# Designing a minibinder against recombinase RecB

The target is recombinase RecB from Pyrodictiaceae, possibly a single domain of it.

Target sequence: MMEVVIVVHDISSAQRLVDMARLIYGMGYKYFVASRVYGAAATNGVPEVHRLALRLGTSFTVLSRLSDVIELFNVDKTIIFSYAHGERREIEDIVATIRSHDRVALVFGGSEGSPRKDELGLGVPVYYTGVSGWLGPVAEAAIILYALKSTSSVERES

Starting binder: MKILFYIVHGGKSAGEKSDSDEFPISEEIEEEIKKRMKEVVKKASSLDDILEAMKEVFEEVLNR

Structure prediction before any mutation:
């Protein structure tokens, strides 16, 4: 039974943090982690996501480092969405990779240069083919989470 | 303020938000949290188990 943890790393925008939480929970995922949270994300975003997670009965965890997520959640596979450094992959291939593991962390950067190059060794850096600019973490997550959910529904019907 | 370790799960929260001008949490505290979680993670069968245990660990280590 596959478990997915959605991670946003190195985030300072309150609006991005809250939008990530709304997306993740709205798609039926329960497990959201933010690592290295600062600026307005820390002062305004975290309290808002706190209230949302309490109300919905979902999960929100804040940790200092990306490596802490992998270690503390006992993650089997980490996939890092990096516009700057990710190997370009078809969405179907990324979904297949996710499904081949029991516990997967999907990591999205809170800024275009994140995660940093020296953090990419923690996982497999990927990005979407056919995309010519950084989409931001909310759009990046929306694409793969919807694809993962939709493909699962199709498999069940066949 | 700086958020170091914080969790909301199962309708409850645990952890520490720093509102100090100085070093809020030492590396020793962070390493103690990680050490305790290593033992818990070995026994856990699901994310829910891990998260419930993490709340307990955060409370034990951070609530002095």
């Amino acid at each position: 039974m596959m478990e997915v943890v959605i991670v946003v790393h190195d985030i300072s925008s309150a609006q991005r943090l809250v939008d990530m939480a709304r997306l993740i929970y709205g798609m039926g995922y329960k497990y959201f982690v933010a690592s290295r949270v600062y600026g307005a994300a820390a002062t305004n975003g975290v309290p808002e996501v706190h209230r949302l997670a309490l109300r919905l009965g979902t999960s929100f965890t804040v940790l200092s480092r990306l490596s802490d997520v992998i270690e503390l959640f006992n993650v089997d596979k980490t996939i890092i969405f990096s516009y700057a450094h990710g190997e370009r992959r078809e969405i179907e291939d990324i979904v297949a990779t996710i499904r081949s593991h029991d516990r997967v962390a999907l990591v999205f950067g809170g800024s275009e240069g994140s995660p940093r190059k020296d953090e990419l060794g923690l996982g497999v850096p990927v990005y979407y083919t056919g995309v010519s600019g950084w989409l931001g973490p909310v759009a990046e997550a929306a694409i793969i989470l919807y694809a993962l959910k939709s493909t699962s529904s199709v498999e069940r019907e066949s | 303020m700086k958020i170091l370790f914080y969790i909301v799960h199962g309708g409850k929260s645990a952890g520490e938000k720093s509102d100090s001008d100085e070093f809020p949490i030492s590396e020793e505290i962070e390493e103690e949290i990680k050490k305790r979680m290593k033992e818990v993670v070995k026994k856990a069968s699901s994310l829910d188990d891990i998260l419930e245990a993490m709340k307990e660990v955060f409370e034990e280590v951070l609530n002095r």

Every structure and binding outcome here comes from computation, and nothing was measured.

## The first strand and second helix

Each design is compared with the reference, the best binder so far, which is initially the starting sequence. In the binder's first strand, Ile7 only grazes target Phe60 and Thr61. Will I7L let the binder engage the target more strongly?

Prediction: No, about as strongly, so the reference stays. Leu7 rests against Thr61, but exchanging these similar hydrophobic side chains seems to matter little.

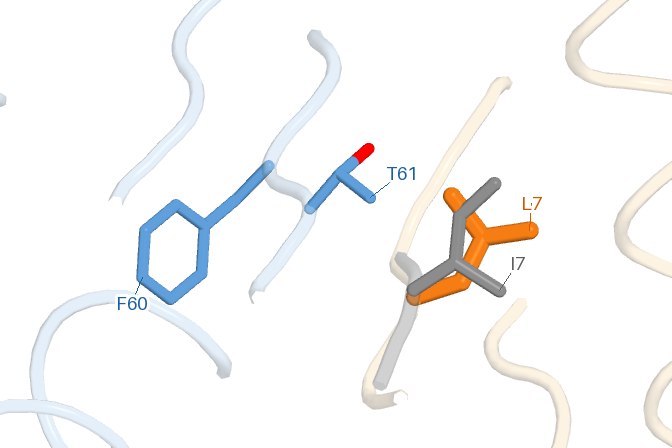
I7L beside target Phe60 and Thr61, with the old side chain in gray, the new one in orange and target residues in blue. In every panel, a dashed line is a polar contact in that particular model; some don't hold up in repeat predictions, and the text doesn't count them.

Asp48, in the binder's second helix, forms a salt bridge with target Lys30 and a hydrogen bond with Tyr31. Does the D48W variant hold on to the target more tightly?

Prediction: Seemingly not; its grip stays similar, and Asp48 is kept. Trp48 lies against Tyr31, and this aromatic packing may offset the lost polar bonds.

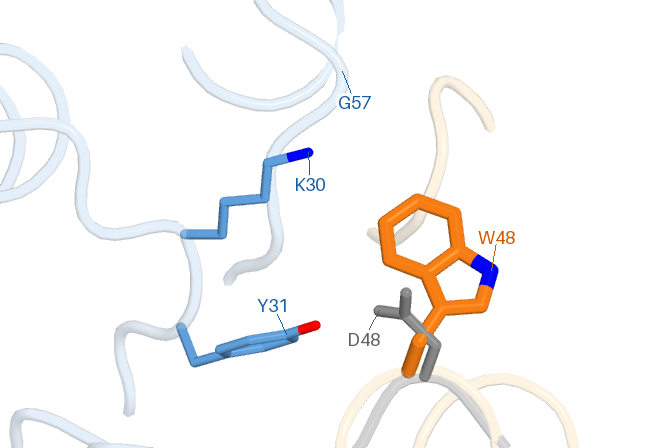
D48W with target Lys30, Tyr31 and Gly57.

Binder Tyr6, in the first strand, touches target Val46, His50 and Val62, with a hydrogen bond to His50 and backbone pairing with Val62. Binder Leu47, in the second helix, nestles among target Glu3, Val5, Tyr31, Phe73 and Arg103. Is the variant with Y6T and L47R a stronger binder than the reference?

Prediction: No, far weaker, and both are discarded. No reliable bound arrangement emerges. Threonine offers less surface and arginine brings charge into a partly hydrophobic site, but their effects cannot be separated.

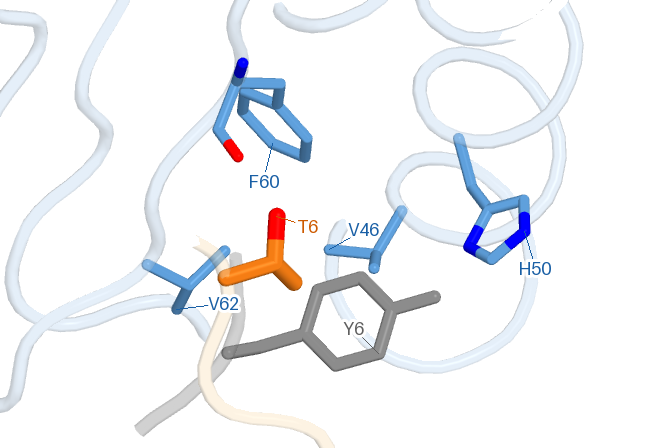
Y6T laid onto the earlier design's pose, with target Val46, His50, Phe60 and Val62.

## The first helix and first strand

Met37, in the binder's first helix, leans on target Leu72. Does M37E reduce binding to the target?

Prediction: Yes, it reduces it, so Met37 stays. Glu37 still touches Leu72 and hydrogen bonds to its backbone, but also sits against target Glu71. Repulsion between the two negative charges is a likely cost.

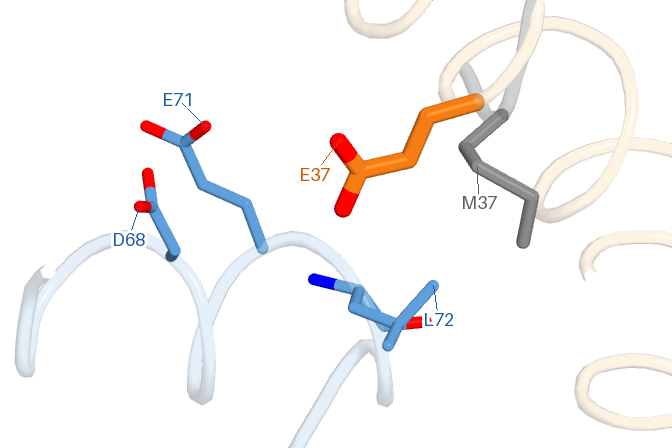
M37E with target Asp68, Glu71 and Leu72.

Binder Met1, at the chain's tip, brushes target Ala42 and Thr43, while Met37 contacts Leu72. With M1Q and M37I together, does the binder gain or lose affinity?

Prediction: It gains affinity and becomes the reference. Gln1 finds no lasting partner. Ile37 keeps the contact with Leu72, and binder Lys38 and Met54 now join it there. Closer packing around Leu72 could explain the gain, though this design alone cannot credit either substitution.

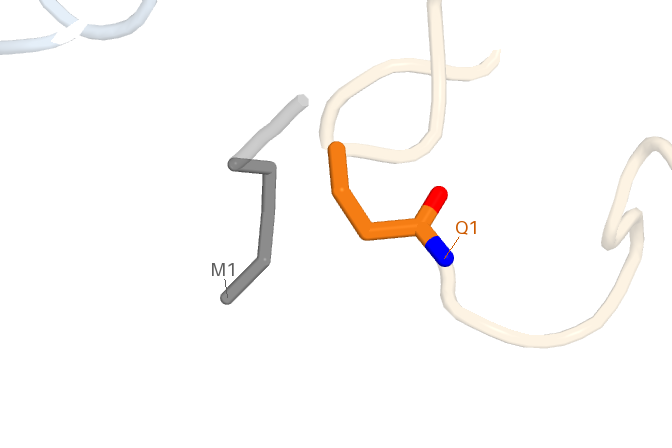
M1Q, with no target residue near enough to be drawn.

Binder Tyr6 still meets target Val46, His50 and Val62, and hydrogen bonds to His50. Is the Y6L variant a stronger binder?

Prediction: Yes, stronger, and Y6L is carried forward. Leu6 touches His50, Phe60 and Val62 and preserves the backbone pairing. Binder Ser13 now hydrogen bonds to His50, and the backbone of binder Val8 to target Ser59. Removing the bulky ring may let the strand and adjoining loop settle against the target.

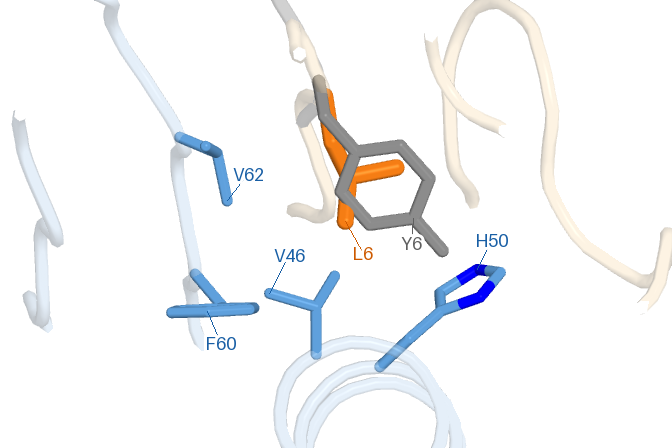
Y6L with target Val46, His50, Phe60 and Val62.

Binder Ile37 sits against target Leu72. Will I37M, which restores the original residue, let the binder engage the target more strongly?

Prediction: No, less strongly, so Ile37 remains. Met37 also reaches Leu72, but binder Lys38 loses its salt bridge with target Glu71, and binder Leu4 leaves target Val62. The compact, branched isoleucine may seat the helix better, which suggests that M37I contributed to the earlier gain.

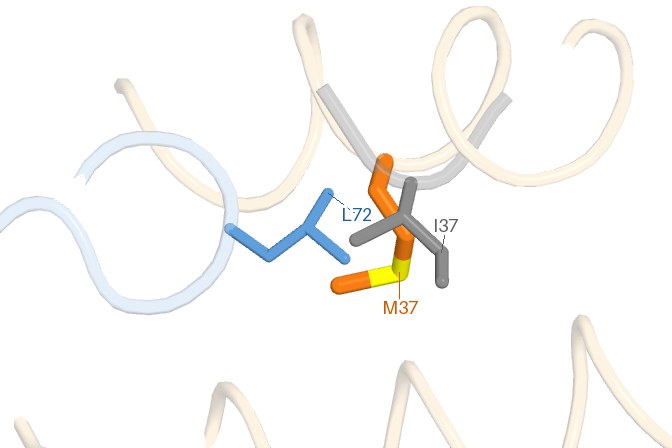
I37M with target Leu72.

## The loop after the first strand, and the second helix

Gly10, in the binder loop after the first strand, makes only glancing contact with target Gly57 and Thr58. Does the G10R variant hold on more tightly?

Prediction: Seemingly not; its grip loosens, and glycine is retained. Arg10 has no consistent partner and the binder shifts. Binder Val8 loses its contacts with target His50 and Ser59, and Ser13 its hydrogen bond to His50. The loop may need backbone angles that glycine adopts most easily.

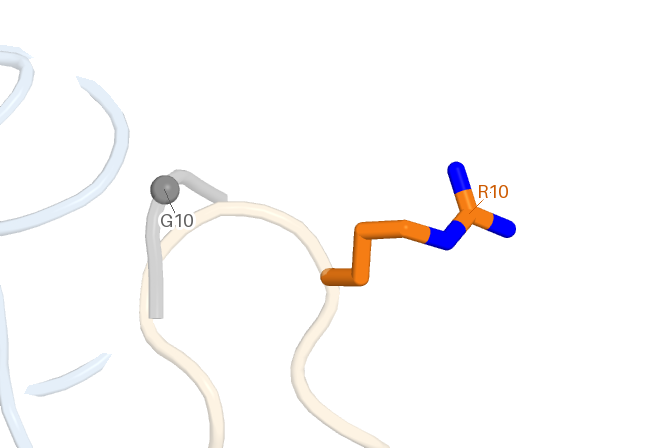
G10R with the old binder laid onto the new pose, and no target residue close enough to draw.

Binder Lys2, in the first strand, has no steady contact with the target, while Ile50, in the second helix, presses on target Phe73. Is the variant with K2Y and I50M a stronger binder than the reference?

Prediction: No, weaker, and neither is kept. Tyr2 reaches target Tyr38 and Met50 stays on Phe73, but binder Leu4 loses target Val62 and binder Lys34 loses Leu72. Either substitution could be responsible.

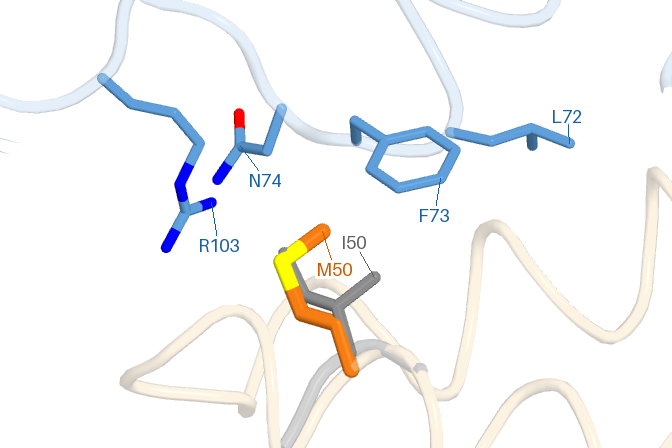
I50M, from the paired design, with target Leu72, Phe73, Asn74 and Arg103.

Now only binder Ile50, which touches target Phe73, is replaced. Does I50M alone reduce binding?

Prediction: Yes, it reduces it, and the reference is unchanged. Met50 still meets Phe73, so the contacts do not explain the loss. One possibility is that flexible methionine supports the packing less firmly than isoleucine.

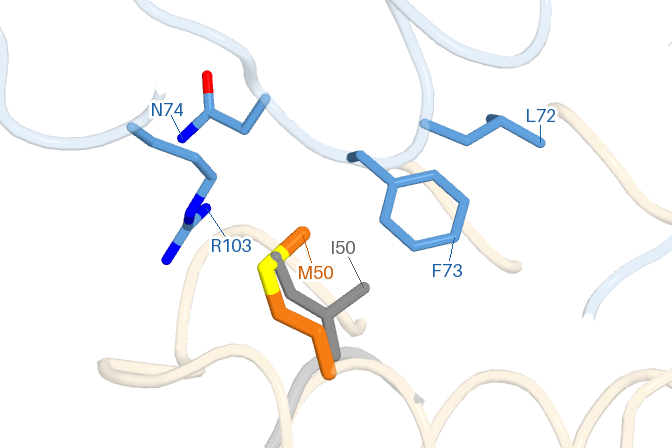
I50M alone, with target Leu72, Phe73, Asn74 and Arg103.

Binder Gly11, in the same loop as Gly10, skims target Leu54 and Gly57. Does the G11Q variant gain or lose affinity?

Prediction: It loses affinity and is set aside. Gln11 makes no stable contact, and several interactions disappear: binder Val8 with target Ser59, binder Lys34 with Leu72, and binder Asp48 with Lys30. A side chain here may restrict the loop while offering nothing in return.

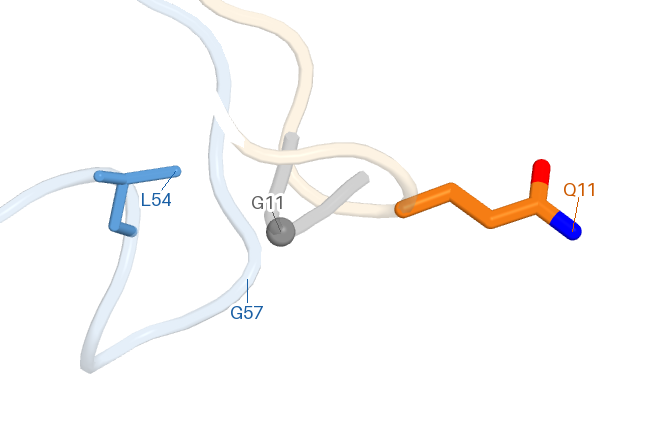
G11Q with target Leu54 and Gly57.

Leu51, in the binder's second helix, spans the rings of target Tyr31 and Phe73. Is the L51V variant a stronger binder?

Prediction: No, it is a weaker binder, so Leu51 stays. Val51 keeps Tyr31 but loses Phe73, and binder Val8 loses its hydrogen bond to target Ser59. Valine is probably too short to bridge the rings, and it also suits helices less well.

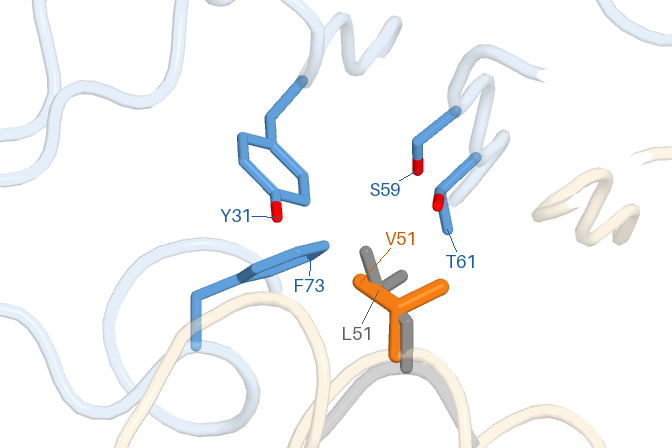
L51V with target Tyr31, Ser59, Thr61 and Phe73.

In the reference, binder Leu47 fits against target Glu3, Val5, Tyr31 and Arg103, and its backbone hydrogen bonds to Glu3. Will L47S let the binder engage the target more strongly?

Prediction: No, far less strongly, and Leu47 is retained. The variant cannot be placed on the target with confidence. Small, polar serine presumably leaves a hydrophobic anchor site empty. A need for a nonpolar side chain here would also fit the earlier design containing L47R.

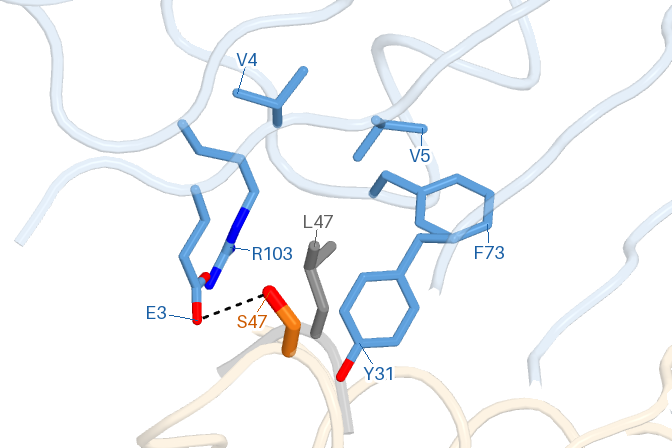
L47S with target Glu3, Val4, Val5, Tyr31, Phe73 and Arg103.

## The strand edge and the helices

Binder Leu6 touches target His50, Phe60 and Val62 and pairs with the Val62 backbone. Does the L6V variant hold on more tightly?

Prediction: Seemingly not; its grip stays similar, and Leu6 is kept. Val6 retains the packing and backbone pairing with Val62 but no longer reaches His50 or Phe60. Those contacts may be dispensable here, or valine's preference for strands may compensate.

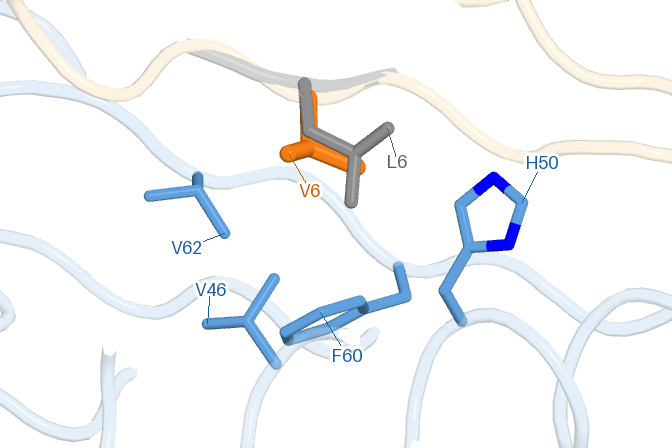
L6V with target Val46, His50, Phe60 and Val62.

Ile3, in the binder's first strand, now only just reaches target Ser64. Is the I3V variant a stronger binder than the reference?

Prediction: Yes, stronger, and it becomes the reference. Val3 touches Ser64 just as lightly, and binder Asp48 loses its salt bridge with target Lys30. The contacts offer no explanation for the gain.

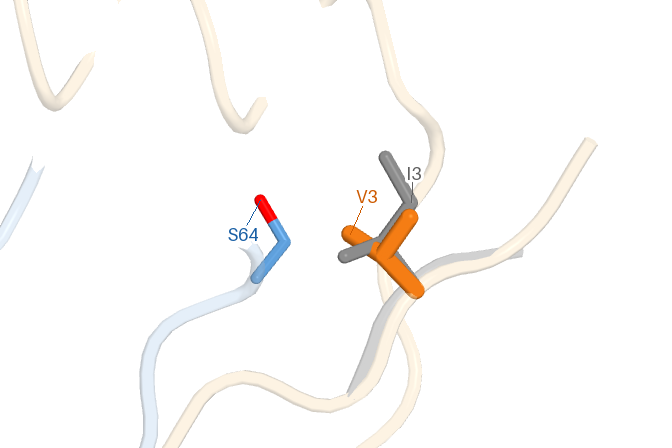
I3V with target Ser64.

Binder Lys2 still lacks a steady partner, and Ile37 rests on target Leu72. Do K2Y and I37M together reduce binding?

Prediction: Yes, they reduce it greatly, and both are dropped. Tyr2 meets target Tyr38, and Met37 stays on Leu72. Binder Gln1 picks up target Gly39 and Thr43, and Val3 picks up Ala42, but Leu4 loses Val37, Ala42 and Val62. The strand's tip may gain contacts by displacing Leu4. I37M was already unfavorable on an earlier reference, so the share due to K2Y is uncertain.

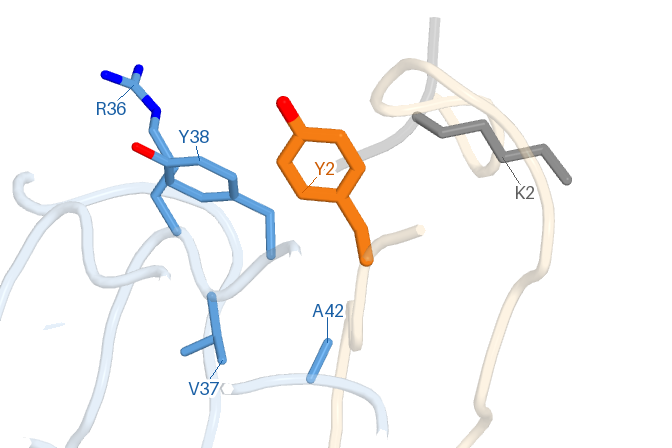
K2Y with the old binder laid onto the new pose, beside target Arg36, Val37, Tyr38 and Ala42.

Binder Ile50 still contacts target Phe73, now in a reference carrying Val3. Does the I50M variant gain or lose affinity here?

Prediction: It loses affinity by a wide margin, so Ile50 stays. Met50 touches Phe73 and also Arg103, while binder Leu4 loses target Val37. These small changes do not account for so large a drop, but the direction matches the earlier I50M designs.

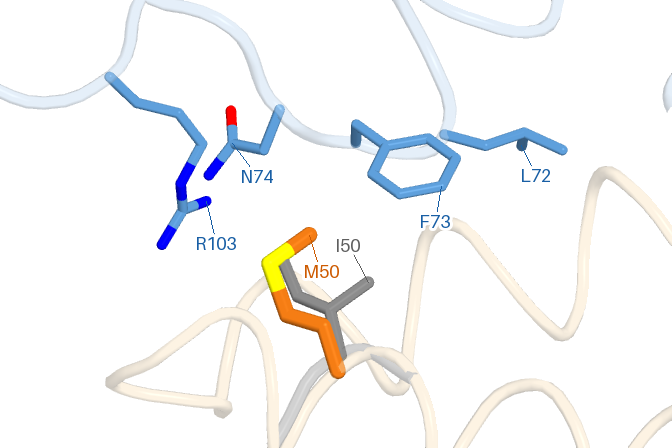
I50M in the Val3 background, with target Leu72, Phe73, Asn74 and Arg103.

## What the target wants from a binder

The best design carries M1Q, I3V, Y6L and M37I. It is predicted to bind far better than the starting binder, with a confidently modelled interface.

Final sequence: QKVLFLIVHGGKSAGEKSDSDEFPISEEIEEEIKKRIKEVVKKASSLDDILEAMKEVFEEVLNR

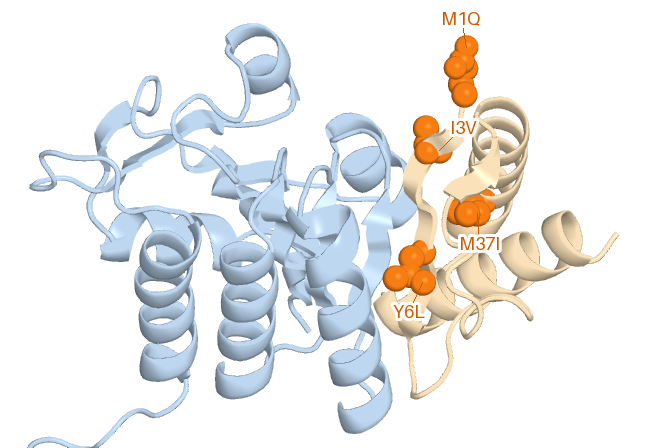
The final complex, with the target in pale blue, the binder in pale orange and side chains that differ from the start as orange spheres.

The predictions favor a binder strand that pairs with the target backbone, through binder position 6 with Val62 and Val8 with Phe60. Nonpolar side chains line this strand: Leu4 covers target Val37, Ala42, Val46 and Val62, Phe5 meets Leu63, and Val8 meets His50, Ala53 and Leu54. Leucine is favored over tyrosine at position 6, with valine about as good as leucine. Valine is preferred to isoleucine at position 3, for unclear reasons.

On the helices, the predictions favor hydrophobic residues of particular shapes. Binder Leu47 appears to anchor against target Val5 and Tyr31, Leu51 bridges Tyr31 and Phe73, Ile50 sits on Phe73, and Ile37 on Leu72, with Met54 touching both Leu72 and Phe73. Nearby, binder Lys34 and Lys38 complement target Asp68 and Glu71, although neither lysine was varied. Positions 7 and 48 tolerate the replacements tried.

The predictions argue against a small polar residue at binder position 47, a shorter side chain at 51, methionine at 37 or 50, and a negative charge at 37 beside target Glu71. They also favor keeping the loop glycines at 10 and 11, even though these hardly touch the target.